A minibinder for a DUF2564 family protein from Alicyclobacillus

Target, the DUF2564 family protein: MPDEPTSMQAQSNLGEAQDSVHKARRAVHQALSNTTETAVLQAENALLKAQNAVSAIADRRMQPAVEEIRNELASVQDQFNQVRFQRPTNG

Starting binder, 68 residues: SDLSPEDLERGRDASRMMNRQAEAARGAPPEVRELTAKNFRSIIKSFEDVPQIARELETQLEAFEAEN

Computed backbone of the complex, before any changes:
């Protein structure tokens, strides 16, 4: 049977998406502070999970809280991509 | 010639990541595809200093956007 989310389910999904994005932000900040292969892999995995969680609410109405989470995710992605794909420095 | 082995590896890694994400977004709703394309543009921006690689990655983005 198809499940149609209710407003309570939508708020629960929003909370889990916020949680995922905050975890991804911490992992990215860790990778920025101490750029190791492990930290980068953890950040990548956290970003994939956050992207999936935000996508689960992306077909909802355009609410300010959803826009805020989407913007935060985009900002964290930008920071990660610059670290992940920048030229190596001597170190 | 002009591309270091490190730059080539960076480009290959980015291309592989974009390919995985394009496959994951196949048939996905427009909102998912928009998030994916936005991330691709962010990745490409990381290669502003290596235009040859950026151009190749832009071709991947164009193919993704054309697939609909």
């Amino acid at each position: 049977m198809p499940d149609e989310p209710t407003s309570m389910q939508a708020q629960s999904n929003l909370g889990e998406a916020q949680d995922s994005v905050h975890k991804a932000r911490r992992a990215v900040h860790q990778a920025l502070s101490n750029t190791t292969e492990t930290a980068v892999l953890q950040a990548e995995n956290a970003l994939l999970k956050a992207q999936n969680a935000v996508s689960a609410i992306a077909d909802r109405r355009m609410q300010p809280a959803v826009e805020e989470i989407r913007n935060e995710l985009a900002s964290v992605q930008d920071q990660f991509n610059q670290v992940r794909f920048q030229r190596p420095t001597n170190g | 010639s002009d591309l270091s082995p490190e730059d080539l590896e960076r480009g290959r890694d980015a291309s592989r990541m974009m390919n995985r994400q394009a496959e994951a977004a196949r048939g996905a709703p427009p909102e998912v595809r928009e998030l994916t394309a936005k991330n691709f543009r962010s990745i490409i921006k990381s290669f502003e200093d290596v235009p040859q690689i950026a151009r190749e990655l832009e071709t991947q983005l164009e193919a993704f956007e054309a697939e609909n």

The site is a mostly helical surface that runs into a loop near the target's C-terminus. The binder's first two helices gather A14, M17, I43 and F47 around target F85. Nearby, binder N39 and S42 form hydrogen bonds with a polar patch of target Q77, D78 and N81, while salt bridges reach target E44, R84 and R87. Below, residues belong to the binder unless marked as the target's. Every structure and every effect on binding described here is computed, not measured.

1. F47W gives a large predicted loss. F47, on helix 2, rests against target F85, and with tryptophan there the model finds no reliable binding arrangement. The larger ring probably does not fit among the other side chains around that phenylalanine.

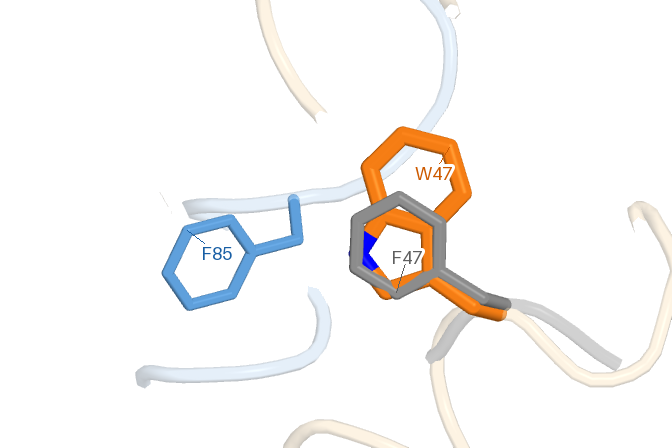
F47W overlaid on the earlier pose beside target F85, with the old side chain gray, the new one orange and the target's residues blue. Dashes in these pictures mark polar contacts in a single prediction; a bond that most other predictions lack is treated as absent in the text.

2. E6K+R10Q leaves predicted binding about the same, and neither swap is kept. On helix 1, K6 loses touch with target P88, and Q10 gives up the arginine's hydrogen bond to the backbone of target F85. The binder shifts, bringing Q21 and A24 against target Q51, which may compensate.

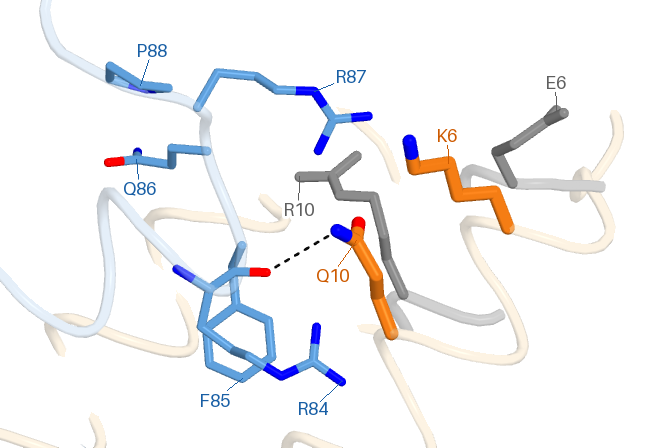
E6K+R10Q with target R84, F85, Q86, R87 and P88.

3. E31D+I43E is predicted to diminish binding sharply. E31 only grazes target D59, whereas I43 lies against target N81 and F85. The mutant has no dependable pose, plausibly because a carboxylate at 43 is costly to bury beside an aromatic ring, although the swaps are not separated.

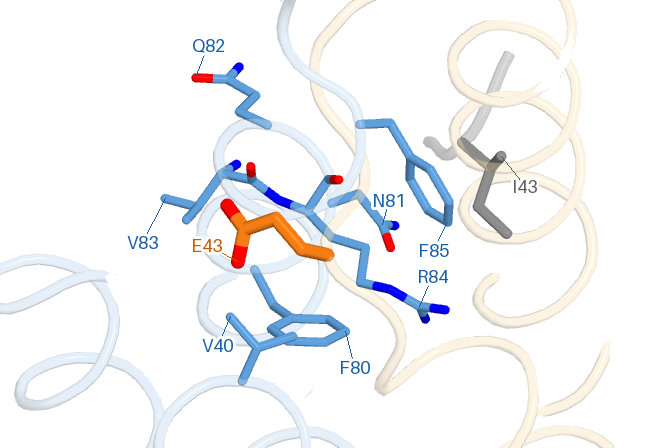
I43E overlaid on the earlier pose, with target V40 and F80 through F85.

4. With E31R alone, the modelled interaction gets much weaker. No convincing complex forms, a result that the glutamate's faint contact with target D59 does not explain.

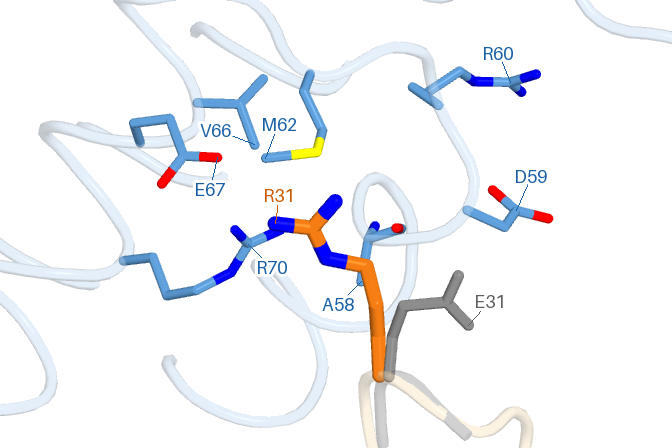
E31R overlaid on the earlier pose, among target residues including D59, R60 and R70.

5. M17K+K38R+D49A is far less likely to bind, by the model. M17 covers target F85, K38 skims target A74, and D49 pairs with target R87; the mutant cannot be placed with confidence. Putting a charge in a nonpolar contact and removing a salt bridge could both contribute.

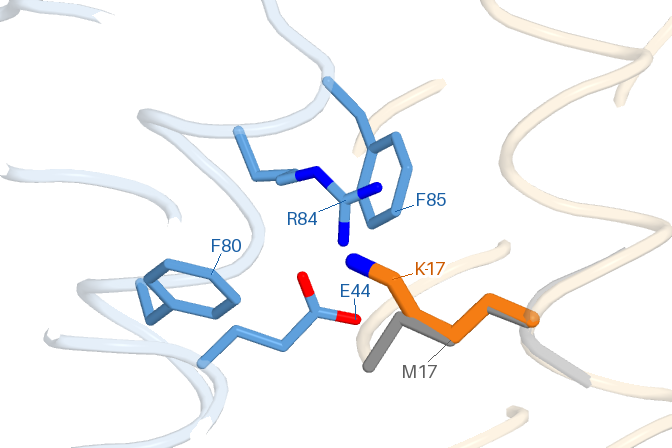
M17K overlaid on the earlier pose, with target E44, F80, R84 and F85.

6. D13E+V50E brings a predicted gain and becomes the best design so far. E13 keeps the salt bridge to target R84. In the loop after helix 2, V50 hardly reaches target R87, but E50 lies along it and takes over the salt bridge from D49. Elsewhere, L35 and T36 engage target Q51. Glutamate's reach may suit these arginines, though neither swap can be credited alone.

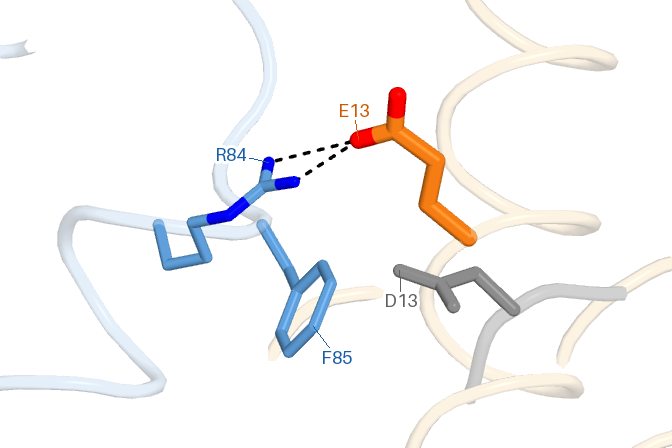
D13E with target R84 and F85.

7. E13F+L35M+K38E produces a large predicted loss. F13 touches target V40, R84 and F85 but cannot keep the salt bridge. M35 loses the leucine's contact with target Q51, and E38 finds no lasting partner. The added aromatic contact apparently cannot offset what is given up.

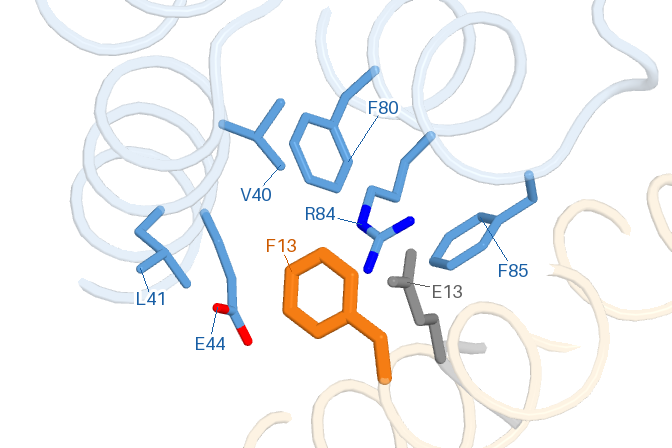
E13F with target V40, L41, E44, F80, R84 and F85.

8. R10Y+R20K+L35Q is predicted to diminish binding greatly. The swaps replace an arginine bonded to the backbone of target F85 and Q86, another paired with target E44, and a leucine resting on target Q51. With no reliable complex to inspect, their shares of the loss are unknown.

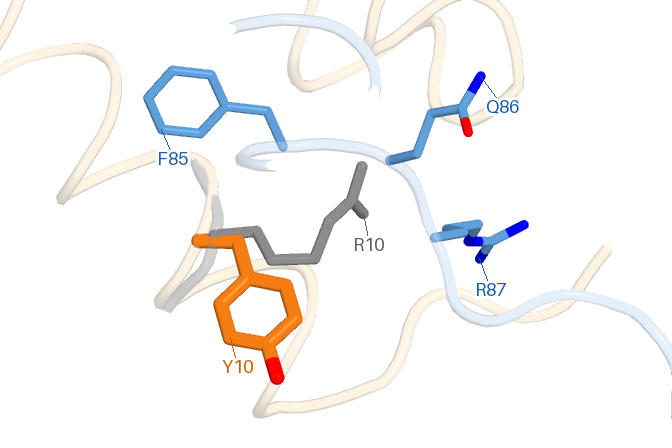
R10Y overlaid on the earlier pose, with target F85, Q86 and R87.

9. For D7E+Q21G+S42E, the modelled interaction gets far weaker. Before the swaps, D7 pairs with target R87, Q21 touches target L48, and S42 hydrogen-bonds to target D78 and N81; afterwards the docking is uncertain. E42 may repel target D78, and glycine may loosen helix 1.

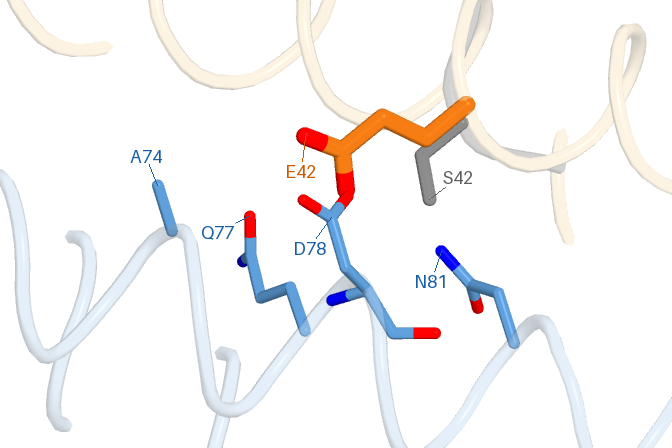
S42E overlaid on the earlier pose, with target A74, Q77, D78 and N81.

10. E31D+F47Y+E50R leads to a steep predicted loss. In a shifted pose, D31 gains a salt bridge to target R70 and Y47 still meets target F85. R50, however, forfeits the pairing with target R87, and R10 loses its bond to the backbone of target F85. The charge reversal at 50 is a likely contributor.

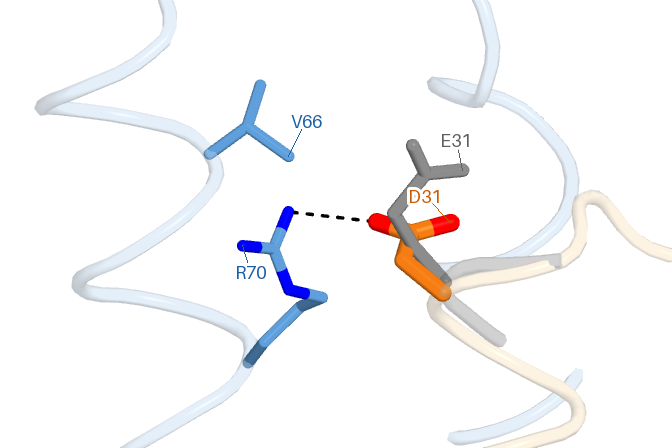
E31D with target V66 and R70, the old binder overlaid on the new pose.

11. L35Y+S42K+E50D is much less likely to bind, by the model. The original residues meet target Q51, the D78/N81 patch and R87, respectively, and the mutant has no trustworthy placement. Extra bulk on helix 2 or a shorter acid in the loop could be responsible.

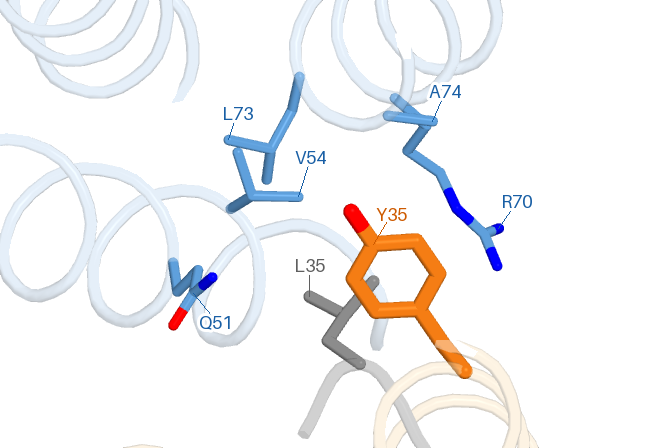
L35Y with target Q51, V54, R70, L73 and A74.

12. K38I+I43H gives a large predicted loss. K38 has little contact to lose, but I43 sits against target N81 and F85, where a flat, polar histidine may fit poorly. No well-defined complex remains, and a role for K38I cannot be excluded.

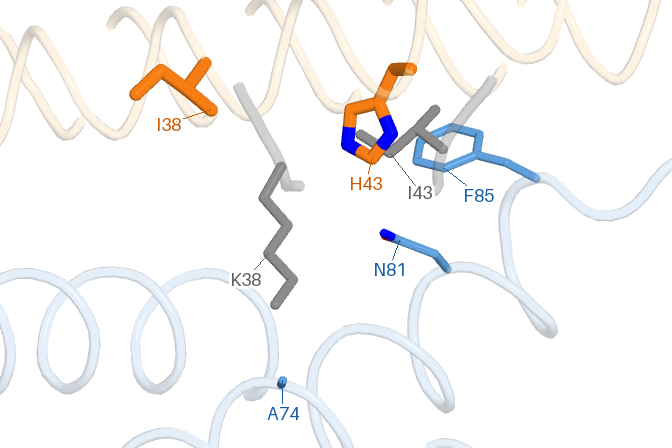
K38I+I43H with target A74, N81 and F85.

13. With E13W+M17W+E31S, the modelled interaction gets much weaker. W13 touches target R84 without a salt bridge, W17 reaches target L47 and L48 but leaves target F85, and S31 hydrogen-bonds to target R70. The binder shifts and I43 parts from target N81, suggesting that the bulky rings disturb its seating.

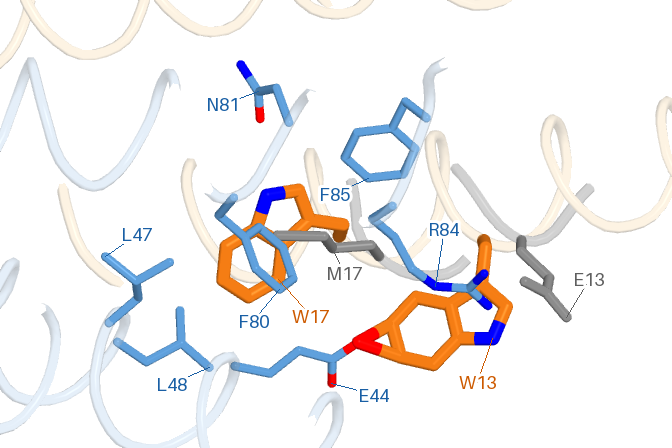
E13W+M17W among target residues including E44, L47, L48, F80, R84 and F85.

14. R20E+S42T+F47Y is predicted to diminish binding severely. R20 pairs with target E44, so a glutamate would put like charges together. The other swaps add a methyl group by target D78 and N81 and a hydroxyl by target F85. Any of these might explain why no credible pose emerges.

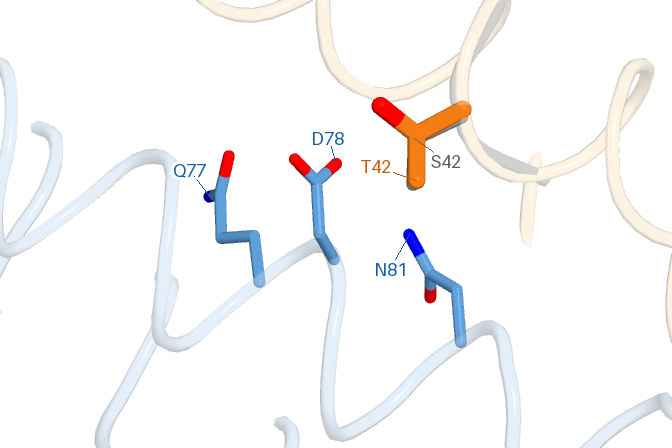
S42T overlaid on the earlier pose, with target Q77, D78 and N81.

15. E13D+M17N results in a large predicted loss. The mutant lacks a clear binding mode. D13 already pairs with target R84 in the starting design, so suspicion falls on N17, a short, polar substitute for a methionine spanning target E44, F80 and F85.

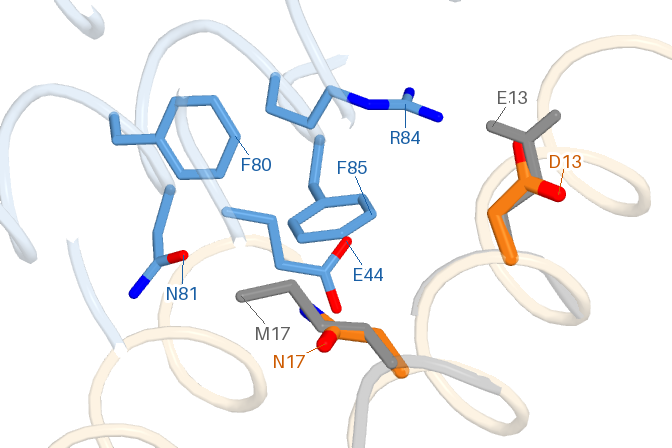
E13D+M17N overlaid on the earlier pose, with target E44, F80, N81, R84 and F85.

16. M17Y is predicted to boost binding and is carried forward. Tyrosine meets the same target E44, F80 and F85, and its rigid ring probably complements the phenylalanines better than methionine does. The pose adjusts: E13 settles against target R84 and R20 against target L48, while V32 and L35 lose their contacts with target S55 and Q51.

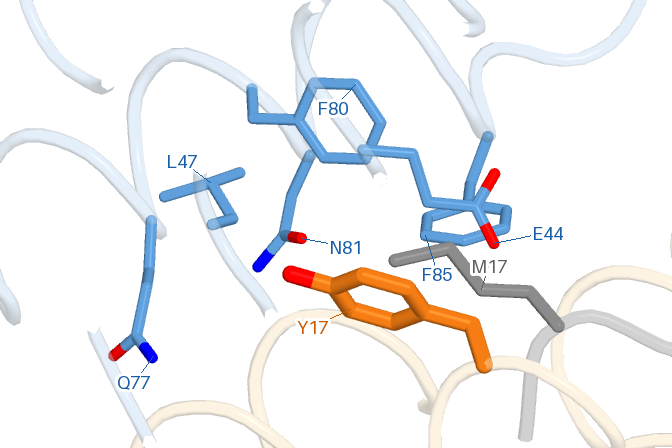
M17Y with target E44, L47, Q77, F80, N81 and F85.

17. With T36V+K38R+S46H, the modelled interaction gets stronger, and all three helix 2 swaps join the best design so far. V36 rests on target Q51, which threonine only brushes. Where K38 has no steady partner, R38 lies on target A74 and pairs with target D78. H46 extends the serine's contact with target F85 to target N81 and Q82. The benefit may be shared, since no swap is isolated.

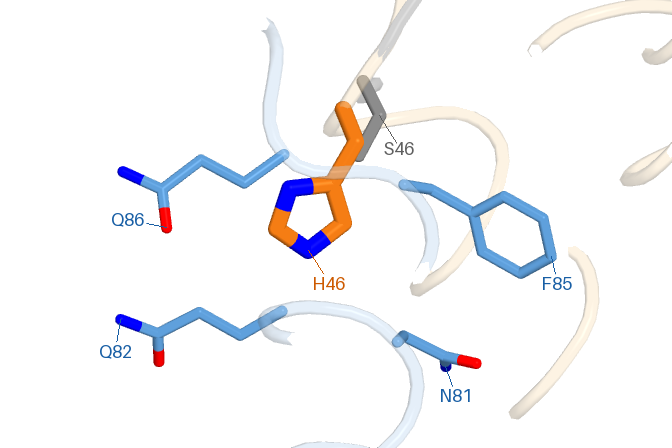
S46H with target N81, Q82, F85 and Q86.

18. A14V+N39K is far less likely to bind, by the model. A14 fits against target F85, while N39 touches target Q77 and hydrogen-bonds to target N81. Valine may crowd the ring, and lysine may fail to reproduce the amide's bond; together they leave no reliable pose.

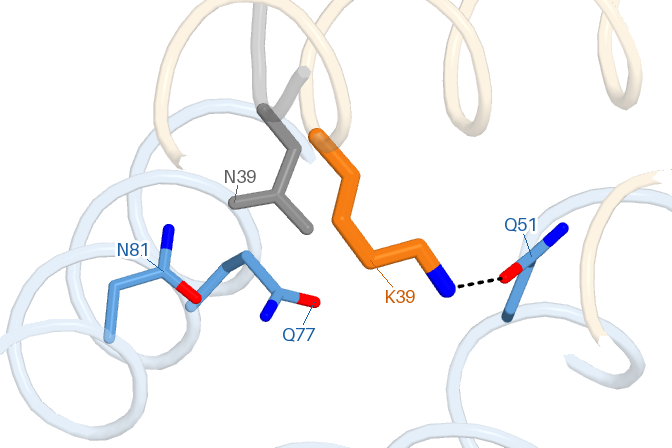
N39K with target Q51, Q77 and N81.

19. F47M gives a predicted loss and is not kept. Methionine still touches target F85, and K45 gains a salt bridge to target D78, but helix 1 loses some contact with target R84, N45 and L48. A flexible chain may support the interface less well than a phenyl ring.

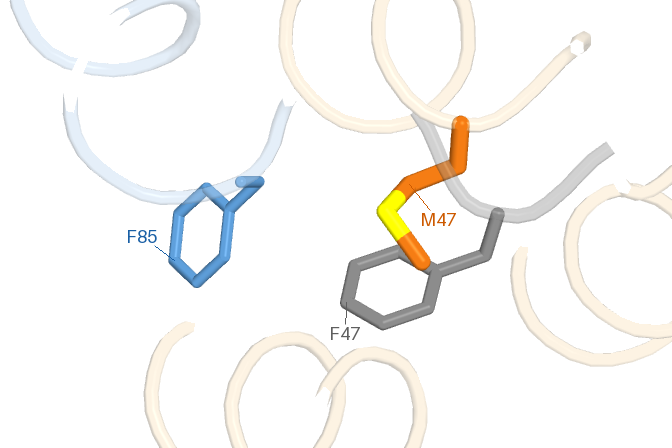
F47M with target F85.

The best design overall carries D13E+M17Y+T36V+K38R+S46H+V50E, from mutants 6, 16 and 17. It shows a large predicted gain over the start, and its interface is modelled with confidence.

Final binder: SDLSPEDLERGREASRYMNRQAEAARGAPPEVRELVARNFRSIIKHFEDEPQIARELETQLEAFEAEN

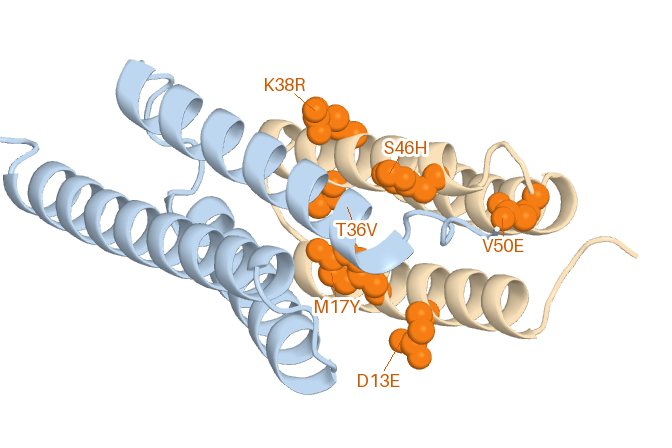
The final complex, with the target pale blue, the binder pale orange and the side chains that differ from the start as orange spheres.

The predictions favor a close-fitting, largely nonpolar enclosure for target F85: a small A14, an aromatic Y17, an aliphatic I43 and a phenyl ring at 47, with H46 alongside. Single swaps give the clearest evidence, favoring tyrosine over methionine at 17 and phenylalanine over tryptophan or methionine at 47.

Around this center, they favor complementary charges: D7 and E50 for target R87, E13 for target R84, R16 and R20 for target E44, and R38 for target D78. Compact polar residues, N39 and S42, serve target N81, while V32, L35 and V36 extend the nonpolar contact along the target's helices. These preferences are less certain, because they rest on combined swaps or on contacts alone.

The predictions argue against arginine at 31 and, more tentatively, against polar or charged residues at 43, lysine or asparagine at 17, larger side chains at 14, 39 and 42, aromatic rings at 13, and charge reversals at 20 or 50. New contacts alone do not ensure a predicted gain: the favored swaps also preserve the enclosure of target F85 and the charge pairing around it.